Changing a minibinder against Rothia single-stranded DNA-binding protein

The target is single-stranded DNA-binding protein from Rothia: MTLAPIAGFIGTDIQMQDTETSTVARFRVGSTDRYRNAQGDWVERETFWVTCQAWGSLARRIHREVKKGDGVLLLGRWEQSNYEQDGQRKSARFVTVEHIGLDMAIPDRTERQAAPPTQPPAQQEAAPAANAEVENPL

The starting minibinder is: SEESEEDEEDAQELVDLYAMLAYYERLLKKAEGGGGDAEQKQLRELIQFVKKQIKEIKERMKRRREEAEEAQ

Backbone model:
């Protein structure tokens, strides 16, 4: 297992540090899974938030091309950080992004604002597209 | 409340920054054991920037508390 897949929405502005020797972008991705309940209705689970960083030219391209609210697909490596805040030991996981793109399966910001919110999807046949989104197993 | 939302956003930003700081410090320690000088310089610059951001956020949160106390 080399890279972890994450699908979701950009939930923050892209924070970028661009110094003479360092370029890093930081942002959070929210991933919300859906399932069909016993009544046949789609139900959303609680949003899983992932903190992401990217380095170098990828960071610059993300900062230029990706905005808060965009749907994204990414592949990255999980990192573990153990730290201390206000005298308390804490830990967090975040992802170092290696690949990222806009998710064509998620309508962009303009399309979401224009589309009727209650229109039933014509693709509710047993198509597996909704199951392709992956929750973080941890 | 508006102050509660700003404080929550700043608190989450601090969590992210402390986590990144500790991660970069660990990478720097590893690089000092066998990494190149350019990598060490890059990591020291990142650490410095993150520390500056932490300080700025803490100052912003303190200023908001002081302003709220004066308004009452």
């Amino acid at each position: 297992m080399t890279l972890a897949p994450i699908a979701g929405f950009i939930g923050t502005d892209i924070q970028m540090q661009d110094t003479e020797t360092s370029t890093v972008a930081r942002f959070r991705v929210g991933s919300t899974d859906r399932y069909r309940n016993a009544q046949g209705d789609w139900v959303e689970r609680e949003t899983f938030w992932v903190t992401c960083q990217a380095w170098g030219s990828l960071a610059r391209r993300i900062h230029r091309e990706v905005k808060k609210g965009d749907g994204v697909l990414l592949l990255g490596r999980w990192e573990q950080s153990n730290y201390e805040q206000d005298g308390q030991r804490k830990s967090a996981r975040f992802v170092t992004v290696e690949h990222i793109g806009l998710d064509m399966a998620i309508p962009d910001r303009t399309e979401r604002q224009a589309a009727p919110p209650t229109q039933p999807p014509a693709q509710q046949e047993a198509a597996p597209a909704a199951n392709a989104e992956v929750e973080n197993p941890l | 409340s508006e102050e509660s939302e700003e404080d929550e956003e700043d608190a989450q930003e601090l969590v992210d920054l402390y986590a990144m700081l500790a991660y970069y410090e660990r990478l720097l320690k590893k690089a000092e054991g066998g990494g190149g000088d350019a990598e060490q310089k890059q990591l020291r610059e990142l650490i410095q920037f993150v520390k500056k951001q932490i300080k700025e956020i803490k100052e912003r949160m303190k200023r908001r508390r002081e302003e709220a106390e004066e308004a009452q």

Every structure and outcome here is computed, and no affinity has been measured.

Which way does predicted affinity move when the binder gets aspartate in place of Glu13, arginine in place of Glu39, threonine in place of Val50 and lysine in place of Gln53? Upward, and all four changes carry forward. On the first helix, Glu13 forms a salt bridge with the target's Arg26, while the shorter Asp13 pairs with its Arg28 too. That may explain the gain, though this step cannot isolate it. The other changes, on the second helix, hardly engage the target.

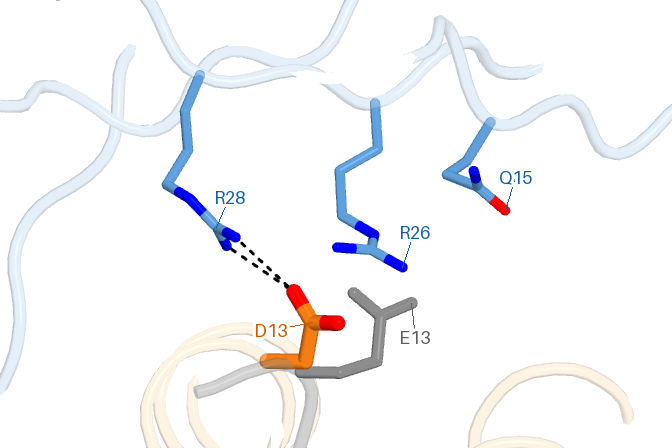
Aspartate in place of Glu13 near the target's Gln15, Arg26 and Arg28, with the old side chain gray, the new one orange and target residues blue. The close-ups each come from a single predicted structure, whose polar contacts are dashed; some don't hold up in repeat predictions, and the text doesn't count them.

Should I expect alanine in place of Tyr18 to boost binding? No, expect about the same, so Tyr18 stays. The tyrosine rests against the target's Tyr83 and Gln85, and alanine retains only the Tyr83 contact. The ring appears dispensable.

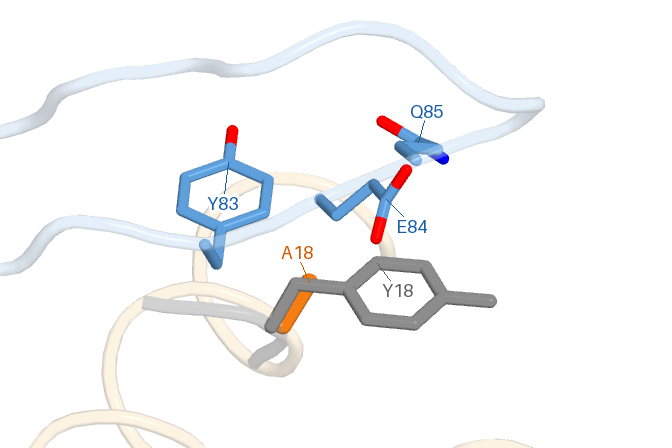
Alanine in place of Tyr18, beside the target's Tyr83, Glu84 and Gln85.

Should tryptophan in place of Leu17 be avoided? Yes, predicted binding drops sharply. Both side chains lie against the target's Arg26. With tryptophan, that arginine loses its salt bridge to the binder's Asp13 and gains a hydrogen bond to the binder's Tyr24. The binder's Tyr23 also loses its hydrogen bond to the target's Glu79. The bulky ring seems to unsettle the surrounding polar contacts.

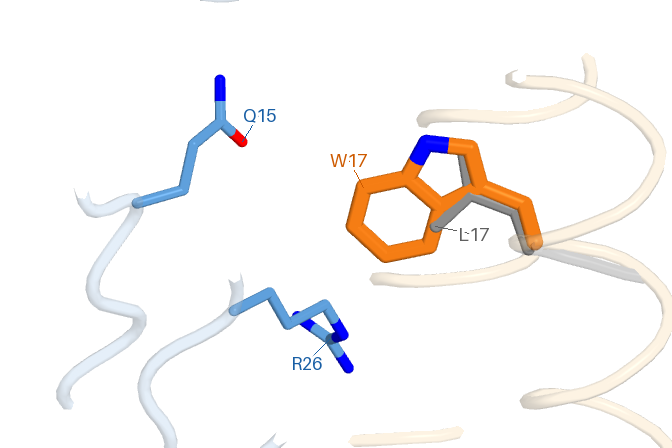
Tryptophan in place of Leu17, near the target's Gln15 and Arg26.

In which direction does tryptophan in place of Phe49 shift affinity? Probably neither, and Phe49 stays. On the second helix, phenylalanine leans on the target's Gln17, and tryptophan reaches its Thr19 as well. Extra ring surface apparently earns little against these polar residues.

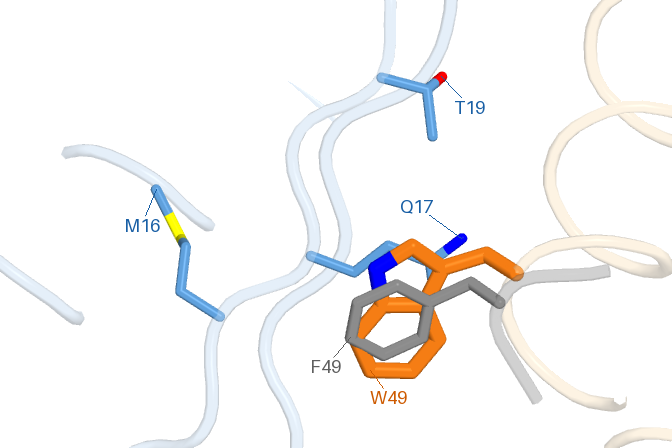
Tryptophan in place of Phe49, near the target's Met16, Gln17 and Thr19.

Is a boost likely from asparagine in place of Ala19 and alanine in place of Tyr23? No, expect a steep decline. Ala19 sits against the target's Tyr83, with a backbone hydrogen bond to its Ser81. Tyr23 covers the target's Phe94 and Glu79 and hydrogen-bonds to the glutamate. The variant cannot be placed reliably, so its contacts are unknown, but alanine could supply neither that ring nor that hydroxyl.

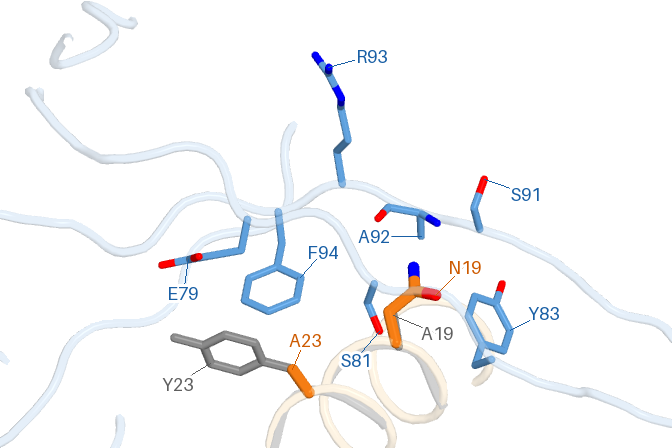
Asparagine in place of Ala19 and alanine in place of Tyr23, laid onto the earlier design's pose near the target's Glu79, Ser81, Tyr83 and Phe94.

Should I steer clear of phenylalanine in place of both Tyr18 and Met20, leucine in place of Tyr23 and glutamate in place of Gln42? Yes, predicted binding falls a long way, and no dependable pose emerges. In the best design so far, Met20 nestles among the target's Arg26, Gln53 and Phe94, and Gln42 meets its Thr21, Ser22 and Trp55. A rigid ring may fit poorly where flexible methionine sits, and leucine cannot make Tyr23's hydrogen bond, but neither can be singled out.

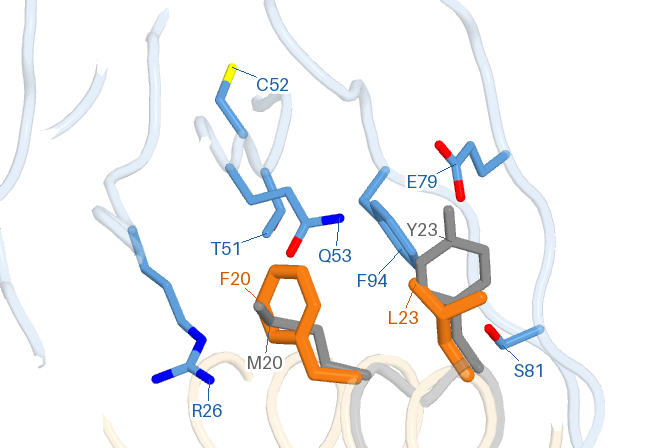
Phenylalanine in place of Met20 and leucine in place of Tyr23, with the target's Arg26, Gln53, Glu79 and Phe94.

Where does affinity go with glutamate in place of Leu17 and serine in place of Tyr23? Far downward, by prediction. Glu17 forms a salt bridge with the target's Arg26, but the binder's Asp13 loses its own. Ser23 still touches the target's Phe94 but not its Glu79, and the binder's Arg26 lets go of the backbone of the target's Gln80. The new charge pair seems merely to replace an old one while other contacts disappear.

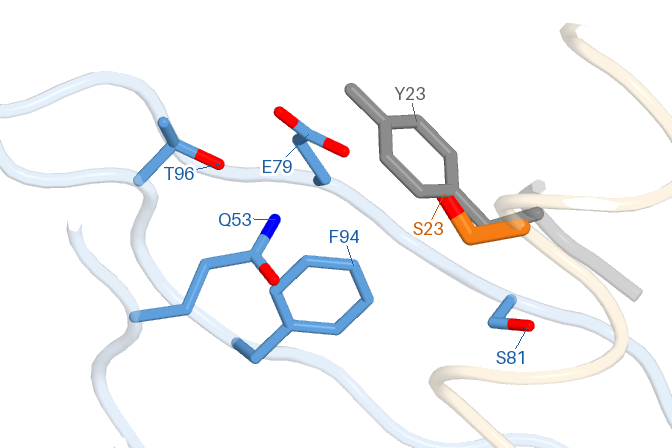
Serine in place of Tyr23, near the target's Glu79, Ser81 and Phe94.

Should I expect better binding with isoleucine in place of Glu9 and methionine in place of Leu46? No, a decline is likely. Glu9 only grazes the target's Arg28, and isoleucine finds no steady partner. Leu46 fits against the target's Gln17, Ser22, Val24 and Trp55, whereas methionine keeps just Val24 and Trp55. Branched leucine may fill this patch better, although the changes are not tested separately.

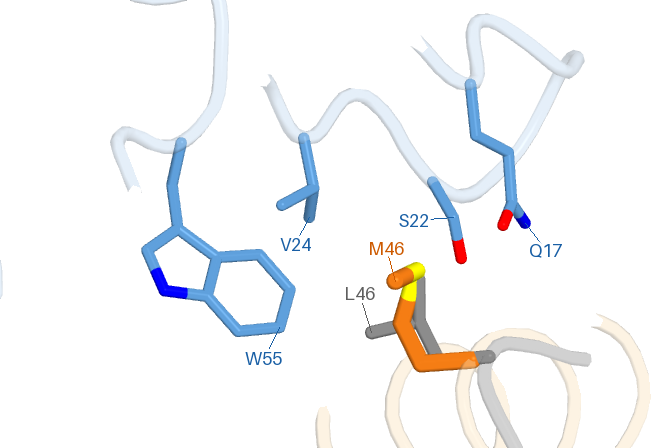
Methionine in place of Leu46, among the target's Gln17, Ser22, Val24 and Trp55.

Is it best to avoid tryptophan in place of Asp13, arginine in place of both Asp16 and Tyr23, and asparagine in place of the binder's Arg26? Yes, predicted binding is much weaker, and the pose is uncertain. Asp13 pairs with the target's Arg26 and Arg28, and Asp16 with its Arg28 and Thr51. Removing both acids and adding a positive charge plausibly turns attraction into repulsion. The side chains that hydrogen-bond to the target's Glu79 and Gln80 are replaced too, so the cause stays open.

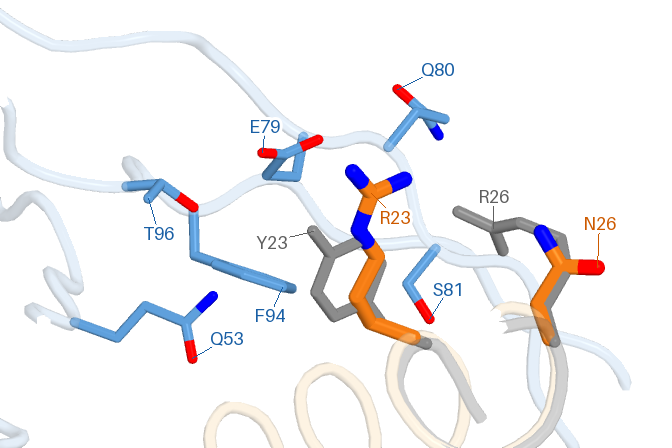
Arginine in place of Tyr23 and asparagine in place of the binder's Arg26, laid onto the earlier design's pose near the target's Glu79, Gln80 and Phe94.

Which way does aspartate in place of Glu45 shift affinity? Likely upward, and the change is kept. Glu45 hydrogen-bonds to the target's Gln17, Thr19 and Thr21, but sits close to its negatively charged Glu20. The shorter aspartate holds the Thr21 bond and rests on Thr19 without that close approach. Easing the repulsion seems to outweigh the lost bonds and the lost contact between the binder's Leu46 and the target's Ser22.

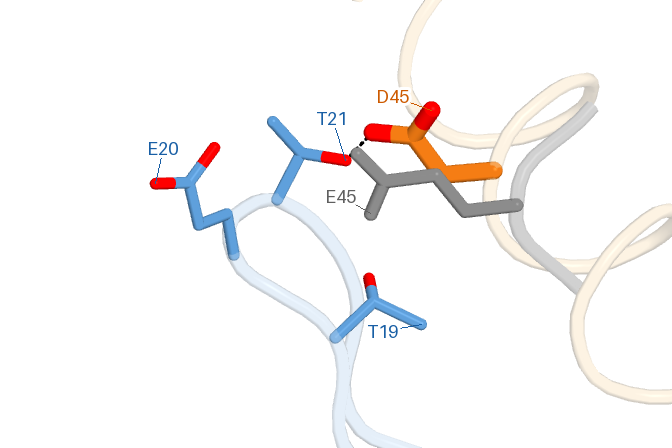
Aspartate in place of Glu45, beside the target's Thr19, Glu20 and Thr21.

Can I expect a boost from threonine in place of Val15 and methionine in place of Ala19? Yes, a boost is likely, and both join the best design so far. Valine only brushes the target's Tyr83 and Gln85, while the similarly sized threonine hydrogen-bonds to Gln85. Met19 keeps alanine's contacts and extends to the target's Thr51, Ala92 and Phe94, apparently filling a largely nonpolar space. The binder's Met20 meanwhile trades the target's Phe94 for its Gln53. Either change could account for the gain.

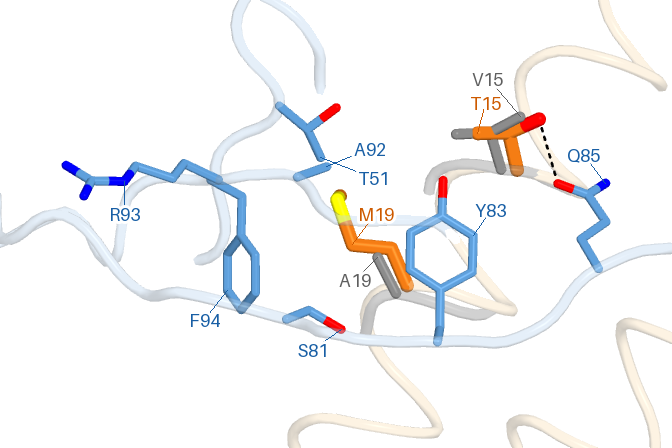
Methionine in place of Ala19 and threonine in place of Val15, with the target's Thr51, Tyr83, Gln85, Ala92 and Phe94.

Should serine in place of Phe49 and alanine in place of Glu59 be avoided? Not necessarily; the pair is predicted to be about neutral, and is not kept. Serine exchanges the ring's packing on the target's Gln17 and Thr19 for a hydrogen bond to Gln17, and position 59 has no steady contact either way. Other contacts reshuffle, with the binder's Asp16 losing a salt bridge to the target's Arg26 and its Lys53 settling against the target's Gln17. Position 49 again looks tolerant.

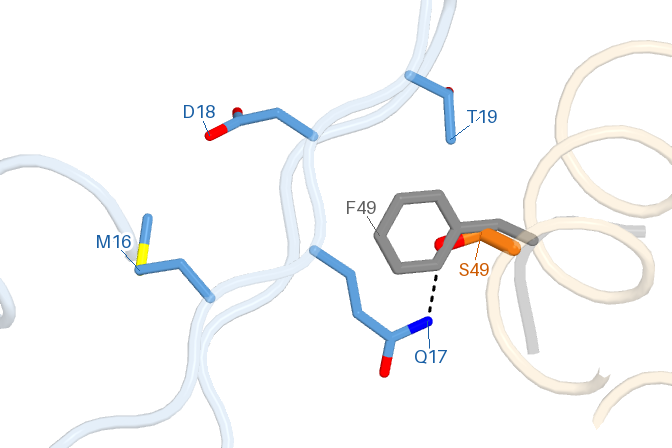
Serine in place of Phe49, near the target's Met16, Gln17, Asp18 and Thr19.

How does affinity respond to phenylalanine in place of Leu17 and arginine in place of Tyr18? It likely drops. Phe17 adds the target's Gln17 to leucine's contact with its Arg26. Arg18 keeps tyrosine's packing and hydrogen-bonds to the target's Gln85, while the binder's Thr15 loses that bond. Packing increases elsewhere too, so the contacts do not readily explain the decline.

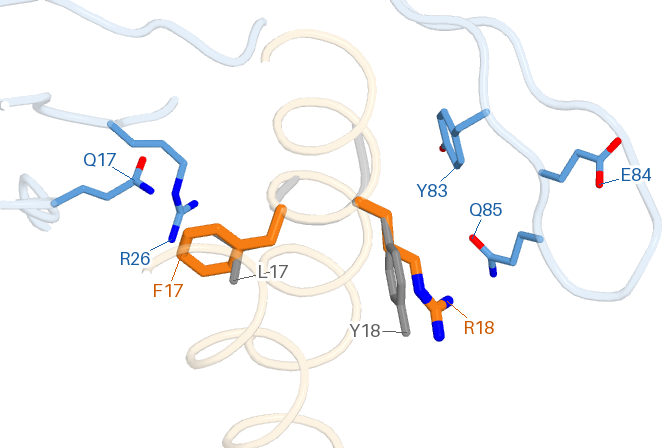
Arginine in place of Tyr18 and phenylalanine in place of Leu17, with the target's Gln17, Arg26, Tyr83 and Gln85.

Should I expect leucine in place of Tyr18 and glutamate in place of Tyr23 to help binding? No, expect a decline. Leu18 preserves the packing on the target's Tyr83 and Gln85. Glu23 still meets the target's Phe94, but sets a negative charge beside its Glu79, where tyrosine offers a hydrogen bond. The binder's Arg26 also loses its bond to the target's Gln80. Since position 18 tolerates even alanine, Glu23 is the likelier cause.

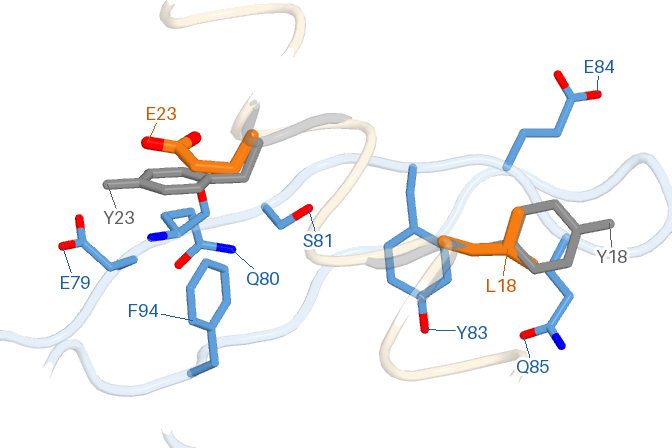
Glutamate in place of Tyr23 and leucine in place of Tyr18, with the target's Glu79, Tyr83, Gln85 and Phe94.

Are histidine in place of Tyr24 and glycine in place of Thr50 changes to avoid? Together, yes; predicted binding drops. Histidine stays against the target's Trp55 but lacks tyrosine's hydrogen bond to its Gln53. Glycine gives up the bond that Thr50 now makes to the target's Gln17, and may also loosen the helix. Either loss could matter.

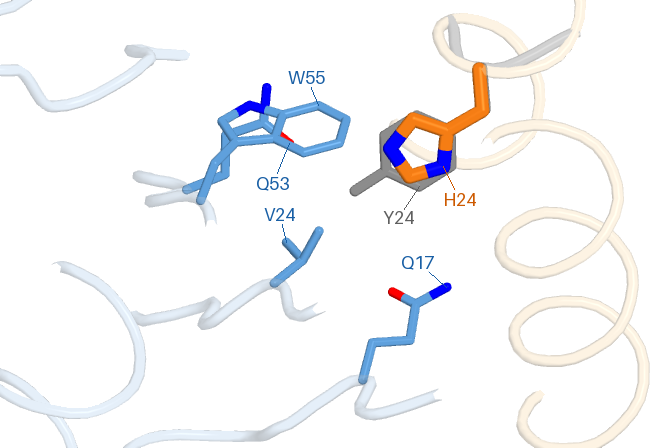
Histidine in place of Tyr24, near the target's Val24, Gln53 and Trp55.

What happens to affinity with arginine in place of Leu17, glutamine in place of Met19, leucine in place of Gln42 and glutamate in place of Thr50? It is predicted to fall steeply, with no trustworthy pose. In the old arrangement, Arg17 would face the target's like-charged Arg26, and Gln19 would bring a polar group into methionine's nonpolar site. The hydrogen bonds from Gln42 to the target's Thr21 and from Thr50 to its Gln17 are also at risk. Any of these could contribute.

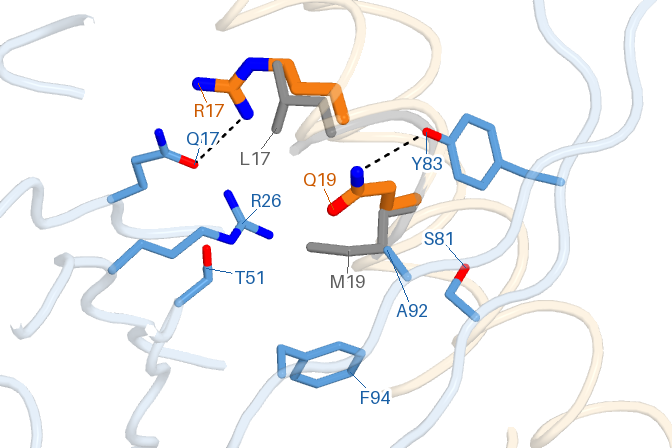
Glutamine in place of Met19 and arginine in place of Leu17, with the target's Arg26, Tyr83, Ala92 and Phe94.

Is stronger binding likely with aspartate in place of Glu8, leucine in place of both Gln12 and Tyr23, and tyrosine in place of Phe49? No, expect a decline. Position 8 remains without a steady contact, Leu12 rests on the target's Arg28 as glutamine does, and Tyr49 adds a hydrogen bond to the backbone of the target's Met16. Leu23 packs on the target's Glu79 and Phe94 but cannot hydrogen-bond to the glutamate, which makes it the leading suspect.

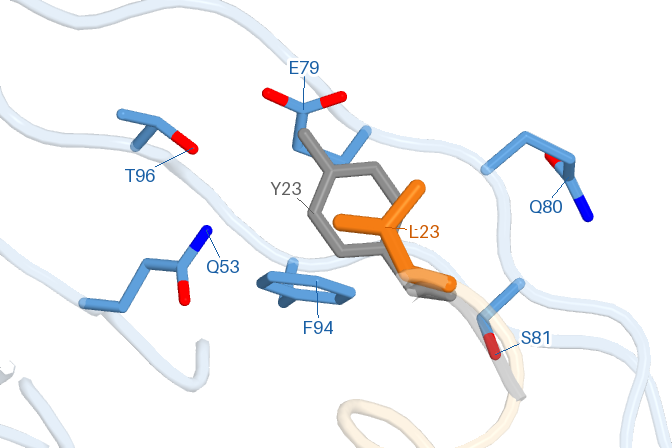
Leucine in place of Tyr23, near the target's Glu79, Ser81 and Phe94.

The best design overall carries Asp13, Thr15, Met19, Arg39, Asp45, Thr50 and Lys53. It has a confidently modelled interface and is predicted to bind far better than the starting design.

Its sequence is: SEESEEDEEDAQDLTDLYMMLAYYERLLKKAEGGGGDARQKQLRDLIQFTKKKIKEIKERMKRRREEAEEAQ

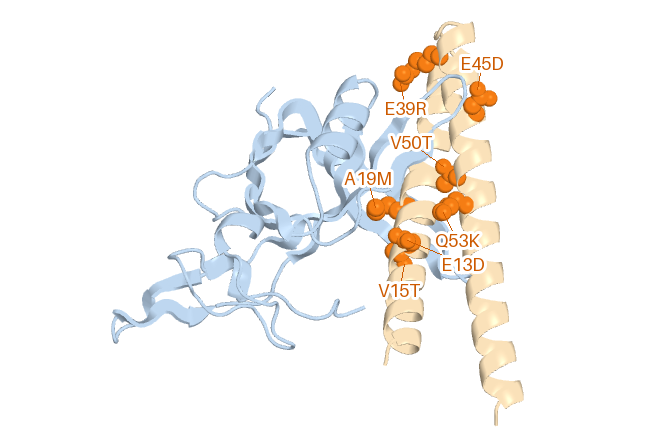
The whole final complex, with the target pale blue, the binder pale orange and the side chains that differ from the start as orange spheres.

On the binder's first helix, the predictions favor aspartates at 13 and 16 facing the target's Arg26 and Arg28, with leucine beside them at 17. They favor methionine at 19, reaching the target's Tyr83, Ala92 and Phe94, together with threonine at 15 for its Gln85. Tyrosines at 23 and 24 combine ring packing with hydrogen bonds to the target's Glu79 and Gln53. Every variant lacking Tyr23 fares worse, though each has other changes too. The binder's Met20 and Arg26 complete this face.

On the second helix, the predictions favor leucine at 46 against the target's Val24 and Trp55, a short aspartate at 45, and hydrogen-bonding side chains at 42 and 50. Positions 18 and 49 look forgiving. They argue against large rings at 17 and suggest avoiding like charges close to the target's Glu20, Arg26, Arg28 and Glu79.